# Changing a minibinder against a Petrolisthes C-type lectin domain

The target is a C-type lectin domain-containing protein from Petrolisthes.

Target sequence: MGHQSCPPMYTLVGDQCLSLFFIGSVSWGEAGAFCQTLGGELITFKNATHYAEVVTHLKEAQLTSDFWIGGRYPNETLGWSWIDDSPMQLGTPYWAVRHKGDCQTRNVTYPELGETREANAGECYNYVQAPRHYLQGRCVSITYNHYYYMSDEDCLSKRSPLCVLTESDATYGVGGSVAQLSLP

Starting binder: MKIKMSEFSKKFIEEIIEMLDSEEKEEFKELVNDLINNPDLSDDEEYKILKRIIKLIYEAIKRR

Predicted structure:
């Protein structure tokens, strides 16, 4: 069907071209505009297999960046929805139920292994089902501390865009521009 | 925010560099180095650097 190679800035992941633009962090709206500048859009997850492929790619790339994805809460009628206005399924397997909390950690030395490990790094969690009952934020990210599960976040906070290439490379610069990123 | 330089990250940056002319390459390298290696950047300074990087990339893509 389509060409299997990806244009500059994109990497083939499964049957899609993705851009993990880790270099910078922008608001959700700016992230969407940036993806359009690259001929794409913020990623949406069609099914659990697609989601798992993307997370595997993030882990293999050894990134710790937080990423904006194409989900948000535009109004009560649509609720949590993808950028194409299709509904986002709530709960598992996508939405976080725990994330690393603010607790005191200590390095524990294992003399016989010659190693030091951070104690309680995996035990200090806040248990909050995303999306939160009260809208703290209306935009959706996948974050390193949530193990790249989805969480609701303030749309003005800064995260890296995760773009998927649309079917037309001719959309570079069309409908999206650097001016939409509030550049001088 | 710190940018971690994995094998993926290095290849990603190299692909951007290949799109740029010689003056743009030098500017891009300086900007990325500043983002990665300057812990004293304020949020405002970081944002300005990022906006300039995005402009370089956008203009290179438009030329293709």
């Amino acid at each position: 069907m389509g060409h299997q190679s990806c244009p500059p800035m994109y990497t083939l992941v499964g049957d899609q071209c993705l851009s993990l633009f880790f270099i910078g962090s922008v608001s959700w709206g700016e992230a969407g505009a940036f993806c359009q500048t690259l001929g794409g859009e913020l990623i949406t997850f069609k099914n659990a297999t697609h989601y798992a492929e993307v997370v595997t790619h993030l882990k293999e790339a050894q990134l710790t960046s937080d990423f904006w994805i194409g989900g948000r809460y535009p109004n009560e009628t649509l609720g949590w929805s993808w950028i194409d206005d299709s509904p986002m399924q709530l709960g598992t397997p996508y939405w976080a139920v725990r994330h690393k909390g603010d607790c005191q950690t200590r390095n524990v030395t294992y003399p016989e292994l010659g190693e030091t490990r951070e104690a309680n790094a995996g035990e200090c969690y806040n248990y909050v089902q995303a999306p939160r009952h009260y809208l703290q934020g209306r935009c959706v990210s996948i974050t390193y501390n949530h193990y790249y599960y989805m969480s609701d976040e303030d749309c003005l906070s800064k995260r890296s865009p995760l773009c998927v290439l649309t079917e037309s490379d001719a959309t570079y610069g069309v409908g999206g521009s650097v001016a939409q990123l509030s550049l001088p | 925010m710190k940018i971690k330089m994995s094998e993926f990250s290095k290849k990603f940056i190299e692909e951007i560099i290949e799109m740029l002319d010689s003056e743009e390459k030098e500017e891009f390298k300086e900007l990325v180095n500043d983002l990665i290696n300057n812990p004293d950047l304020s949020d405002d300074e970081e944002y300005k650097i990022l906006k300039r990087i995005i402009k370089l990339i956008y203009e290179a893509i438009k030329r293709r």

All structures and effects on binding here are computed predictions, not measurements.

## The first helix and its leading loop

Q: Binder M5 has no steady contact, while F8 rests against target L20, F22, H57, A61 and L63. Is M5E/F8Y better, worse or a tie?

A: Far better, by prediction, so it becomes the running best. Y8 keeps those neighbours and hydrogen-bonds to the backbone of target L20. Its hydroxyl plausibly helps, though E5, still without steady contact, is not tested separately.

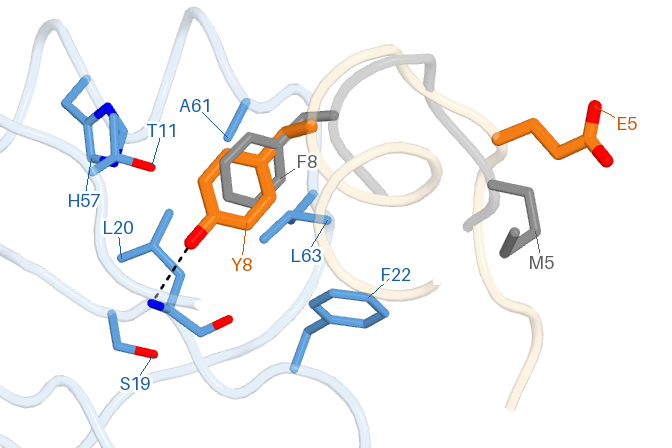
M5E/F8Y near target L20, F22 and H57, with old side chains gray, new ones orange and target residues blue. Each close-up shows one of several predicted models, with close polar atoms joined by dashes; only those that persist from model to model count as bonds in the text.

Q: Binder F12 lies against target M9, F21, F22 and I23, V32 grazes target I23, and I61 meets target Y172. Does F12K/V32A/I61L weaken binding?

A: Yes, predicted binding falls sharply. K12 hydrogen-bonds to target Y10 and T11 but retains only F22 of its old partners. A32 loses contact, L61 makes only glancing ones, and binder Y8 and E15 lose their hydrogen bonds. The new bonds apparently cannot repay these losses.

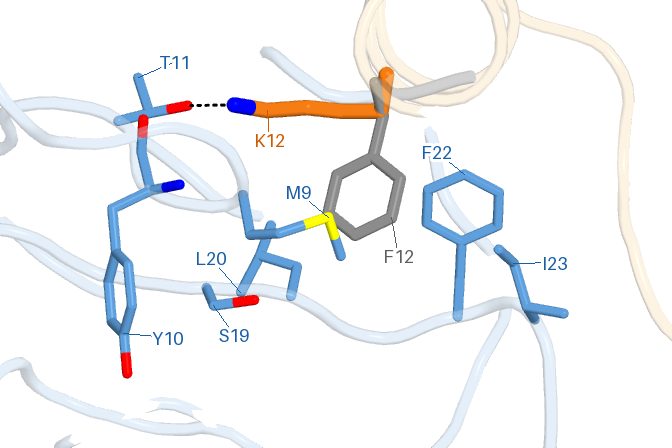
F12K near target Y10, T11 and F22.

Q: Binder L35, in the second helix, shares target I23 with F12. Should F12H/L35M count as a gain of binding?

A: No, a large loss is predicted. The binder has no reliable placement, so contacts cannot show which change is responsible.

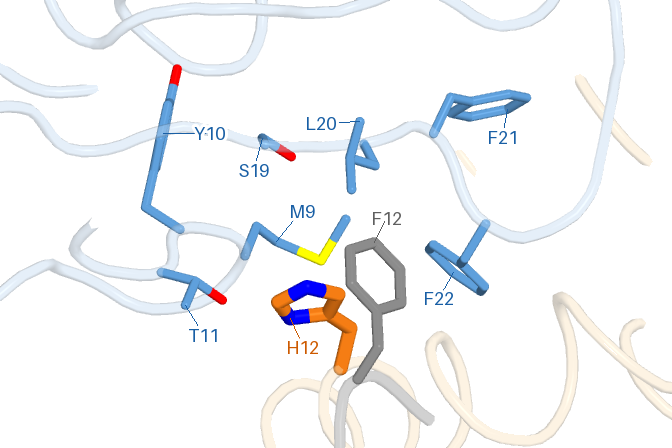
F12H near target M9, F21 and F22.

Q: Binder F12 covers target M9 and F21 to I23, R52 has no steady partner, and Y58 meets target T37. Does F12W/R52F/Y58L weaken or strengthen the grip?

A: It greatly weakens the modelled grip. W12 trades target F22 and I23 for S19 and L20, while F52 stays free and L58 keeps target T37. The double ring may be too bulky to sit as phenylalanine does.

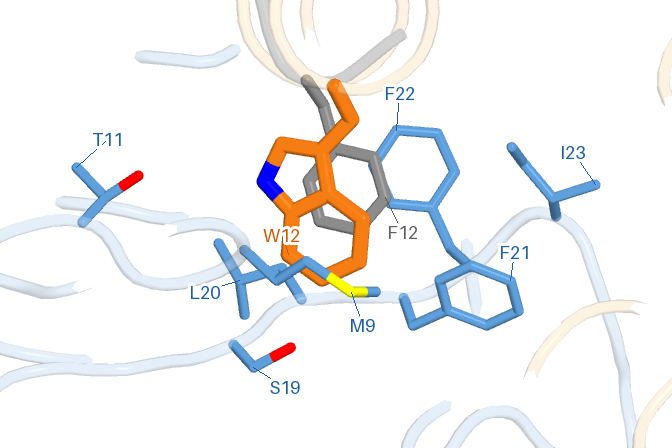
F12W near target M9, S19, L20 and F21.

Q: F12K/L35V replaces two binder residues that meet target I23. Should I expect binding to stay intact?

A: No, expect it to worsen. K12 again bonds to target Y10 and T11 while leaving M9, F21 and I23, and V35 only brushes target I23. New contacts with target K158 and P8 seem not to offset the lost hydrophobic cover.

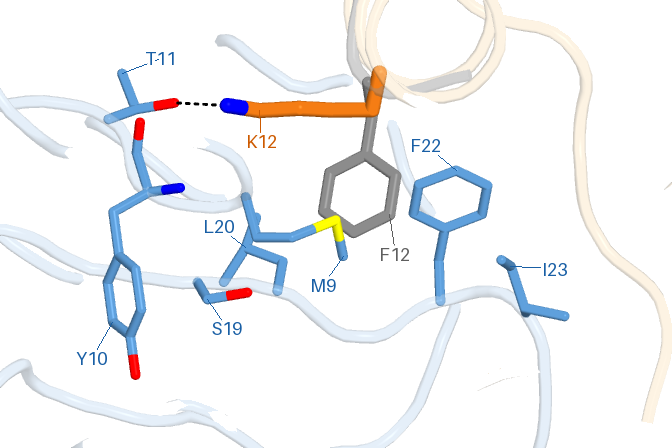
F12K beside target M9, Y10 and T11.

## The third helix

Q: Binder Y58 rests on target T37, and R64 grazes target P8. Is Y58K/R64Q better, worse or a tie?

A: A predicted tie, so the running best stays. The binder shifts, K58 keeps target T37, and Q64 reaches target Y172 and hydrogen-bonds to the G173 backbone. Position 58 may not need a ring.

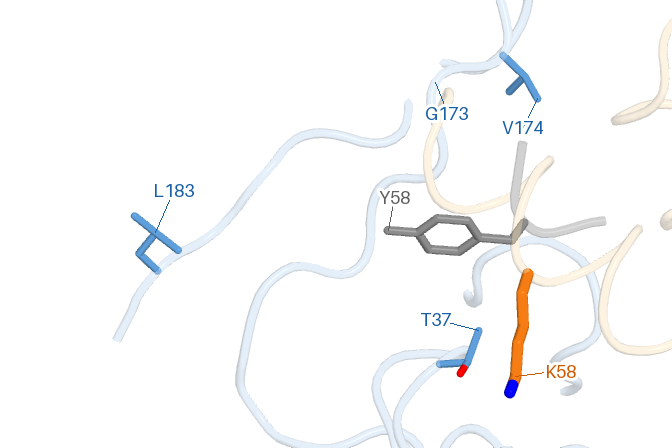
Y58K near target T37 and G173.

Q: Binder I53 brushes target I23, and I57 sits against target M9 and F21. Does I53F/I57Y weaken binding?

A: Yes, greatly, in the prediction. F53 spreads over target M9, F21 and I23, Y57 exchanges target F21 for L38, and binder E15 loses its hydrogen bond. Two added rings may crowd this patch.

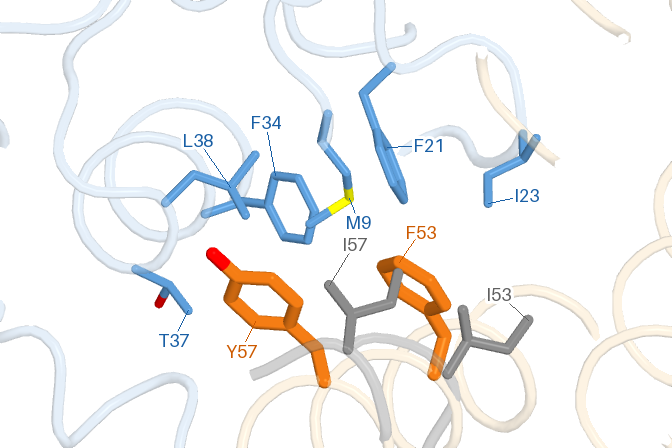
I53F/I57Y near target M9, F21, I23 and L38.

## The middle of the first helix

Q: Binder S9 touches target F22, beside the hydrophobic patch under binder F12. Is S9A/F12Q a gain-of-binding variant?

A: No, computed binding drops steeply. A9 keeps target F22, and Q12 bonds to the target backbone at L20 and F22 but leaves M9 and F21. Binder S6 and Y8 lose their hydrogen bonds, suggesting that the new bonds come at the expense of existing ones.

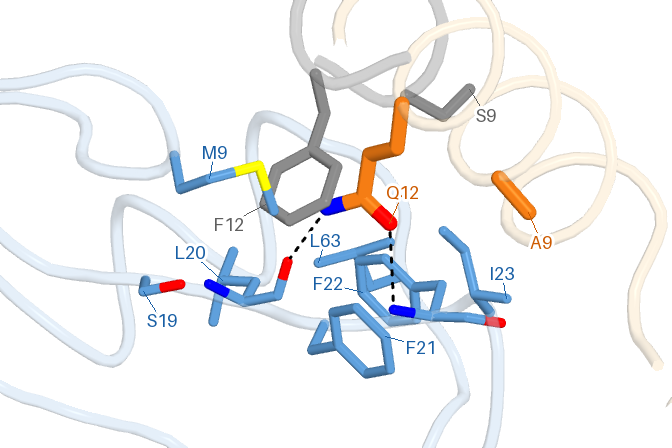
S9A/F12Q near target L20, F22 and I23.

Q: A turn along from F12, binder E15 touches target P8 and bonds to the M9 backbone. Does F12M/E15I loosen or tighten the grip?

A: The predicted grip is far looser, and no dependable pose emerges. Isoleucine's side chain cannot hydrogen-bond, which may contribute.

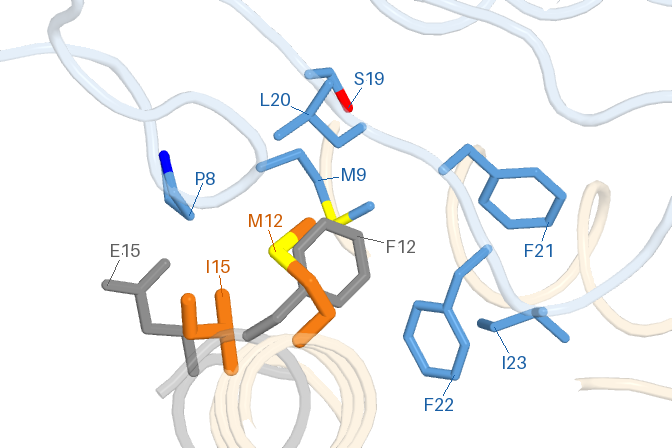
F12M/E15I near target P8, M9 and F22.

Q: F12M/R52F replaces the ring covering target M9 and F21 to I23, plus an arginine without steady contact. Should I expect binding to change?

A: Yes, expect it to be far worse. M12 keeps those partners except target I23, and F52 finds none. Binder I13 also loses target I23, and I61 loses target Y172. A flexible chain may support neighbouring contacts less well than a flat ring.

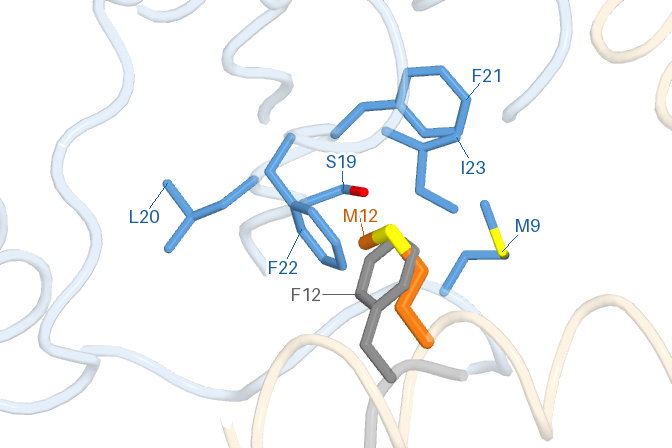
F12M near target M9, F21, F22 and I23.

## The flanks of the interface

Q: Binder M19, L50 and K51 touch target P8, G24 and P184, respectively. Is M19T/L50F/K51R better, worse or a tie?

A: Far worse, as modelled. F50 keeps target G24 and adds S25, but T19 and R51 have no steady partners. Threonine may be too short to replace methionine here.

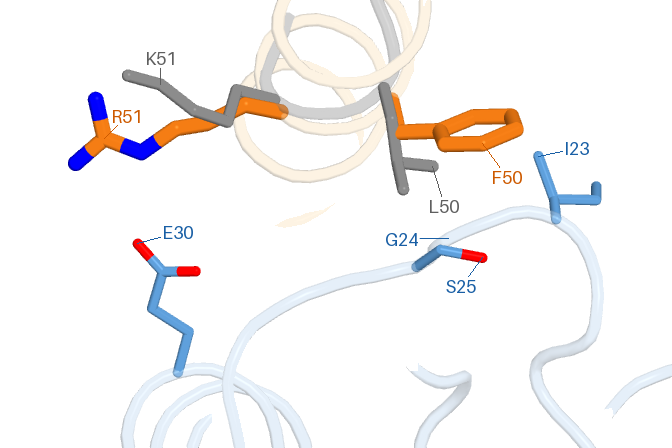
L50F/K51R near target G24 and S25, with the old binder laid onto the new pose.

Q: Binder I13 meets target F22 and I23, E15 meets target P8 and M9, and I61 meets target Y172. Does I13E/E15H/I61E weaken binding?

A: Yes, predicted binding is far weaker. There is no trustworthy pose to inspect, but placing charges against hydrophobic surfaces is probably costly.

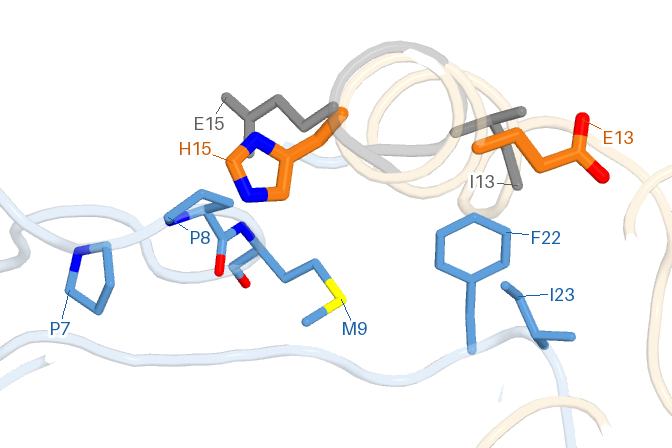
I13E/E15H near target P8, M9, F22 and I23, with the variant laid onto the earlier design's pose.

Q: Binder K51 touches target P184, R52 has no steady partner, and R64 grazes target P8. Does K51R/R52E/R64K gain binding?

A: No, it is predicted to lose binding. R51 only skims target L181 to P184, E52 stays free, and K64 still grazes target P8. These small differences do not clearly explain the loss.

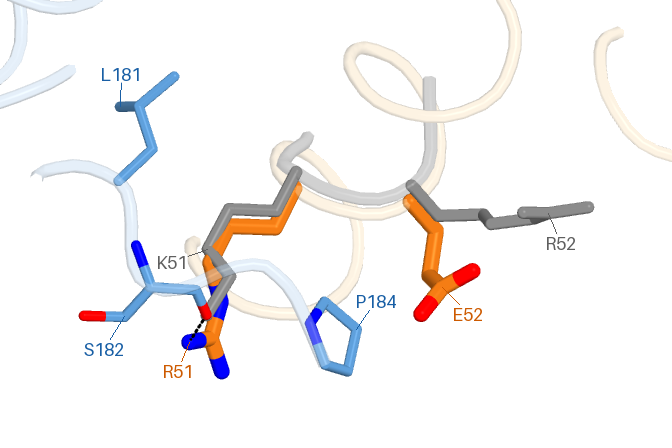
K51R/R52E with target L181, S182 and P184.

## Around target M9 and F22

Q: Binder S9 rests on target F22, and E15 engages target P8 and M9. Does S9R/E15Q weaken or strengthen the grip?

A: It weakens the computed grip greatly. R9 and Q15 bond to the target backbone at F22 and M9, respectively, but the binder shifts and its S6 and Y8 lose their hydrogen bonds. Arginine may need more room than this site offers.

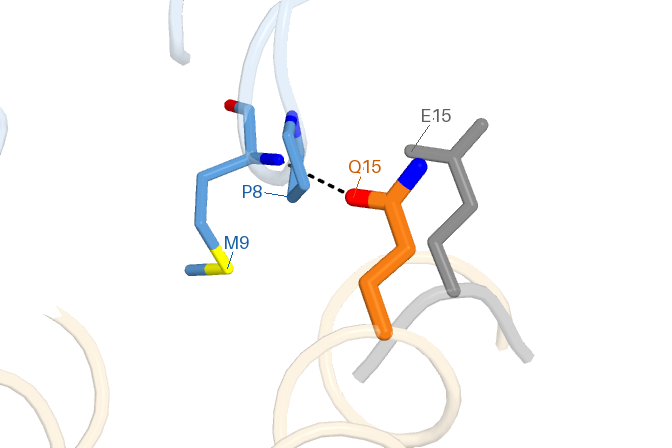
E15Q near target P8 and M9.

Q: Binder E15 engages target P8 and M9, binder E30 has no steady contact, and Y58 meets target T37. Should I expect E15S/E30R/Y58K to leave binding intact or change it?

A: Expect a change for the better, and this becomes the running best. S15 and K58 preserve the old contacts, R30 stays free, and binder F12 adds target L20. Serine may make the same backbone bond with less flexibility to give up, but no change is isolated.

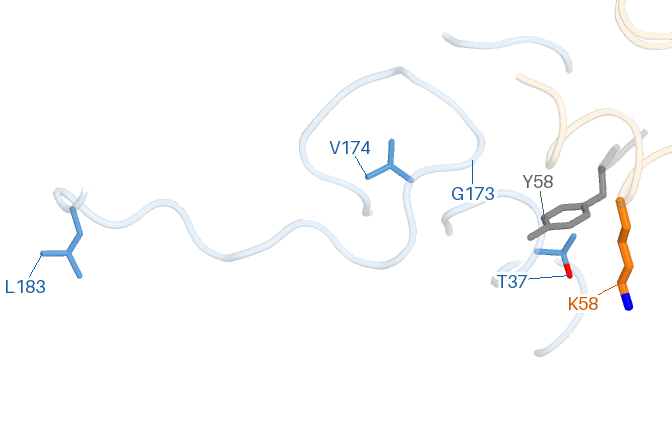
Y58K near target T37, G173 and V174.

Q: Binder I13 lies against target F22 and I23, and L35 now only brushes target I23. Does I13V/L35I weaken binding?

A: Yes, a large loss is predicted. I35 settles against target I23, but V13 loses target F22. Binder F12 and I57 also lose target L20 and F21, respectively. Valine may lack the reach needed at position 13.

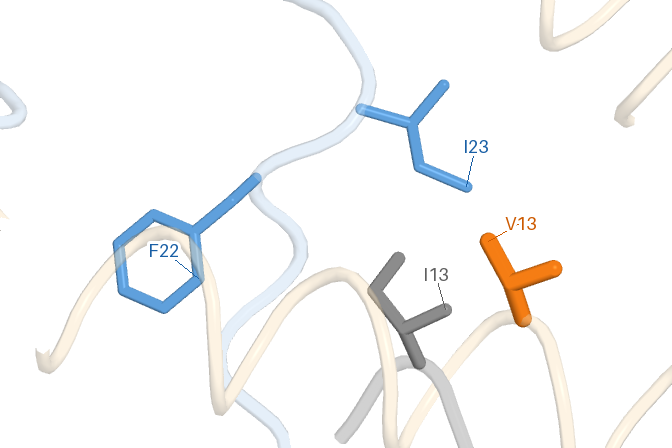
I13V near target F22 and I23.

Q: Binder I3 touches target F22, F12 covers target M9 and L20 to I23, and I57 meets target M9 and F21. Is I3T/F12G/I57M a gain of binding?

A: No, predicted binding is far poorer, and the placement is uncertain. Glycine removes the ring and tends to destabilize helices, either of which could contribute.

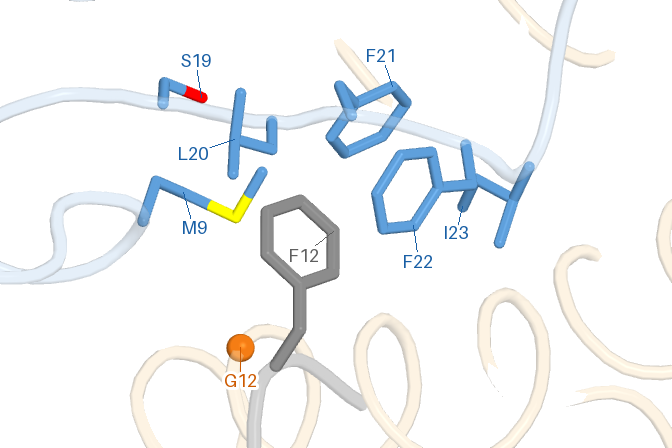
F12G near target M9, F21 and F22.

Q: Binder S9 touches target F22, and F12 spans target M9 and L20 to I23. Does S9A/F12H weaken or strengthen the grip?

A: It strengthens the predicted grip, and both changes are kept. A9 retains target F22, while H12 rests against target M9 and F22 and hydrogen-bonds to the M9 backbone. Binder M19, L35 and I61 gain target M9, I23 and L38, respectively, though I13 loses target I23. Histidine may suit this site as a compact ring that can also bond. Each change appears earlier in a losing variant, so the accompanying residues probably matter.

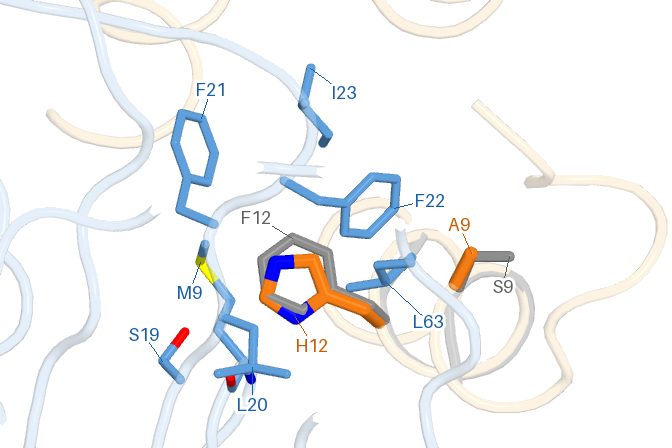
S9A/F12H near target M9, F22 and I23.

## What the target wants

The overall best carries M5E/F8Y/S9A/F12H/E15S/E30R/Y58K and is predicted to bind far better than the start.

Final binder: MKIKESEYAKKHIESIIEMLDSEEKEEFKRLVNDLINNPDLSDDEEYKILKRIIKLIKEAIKRR

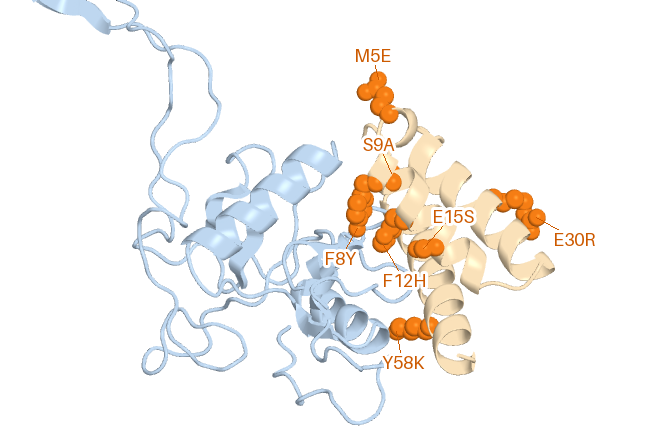
The final complex, with the target pale blue, the binder pale orange and side chains that differ from the start as orange spheres.

The predictions favor hydrophobic cover over target M9, F21, F22 and I23, along with hydrogen bonds to the target backbone. On the binder, that means serine at 6 bonding to target A61, tyrosine at 8 bonding to target L20, a small residue at 9, and a polar one such as serine at 15 bonding to target M9. Position 12 appears to suit a single ring: phenylalanine or, in suitable company, histidine.

Binder I13, I16 and M19 in the first helix, and L50, I54, I57 and I61 in the third, supply nonpolar contacts worth preserving, while position 58 accepts tyrosine or lysine.

The predictions disfavor variants with flexible chains, glycine or tryptophan at 12, a shorter or charged residue at 13, or added rings at 53 and 57. They also disfavor new hydrogen bonds that displace those of binder S6 and Y8. Every trial combines changes, so these preferences remain inferences.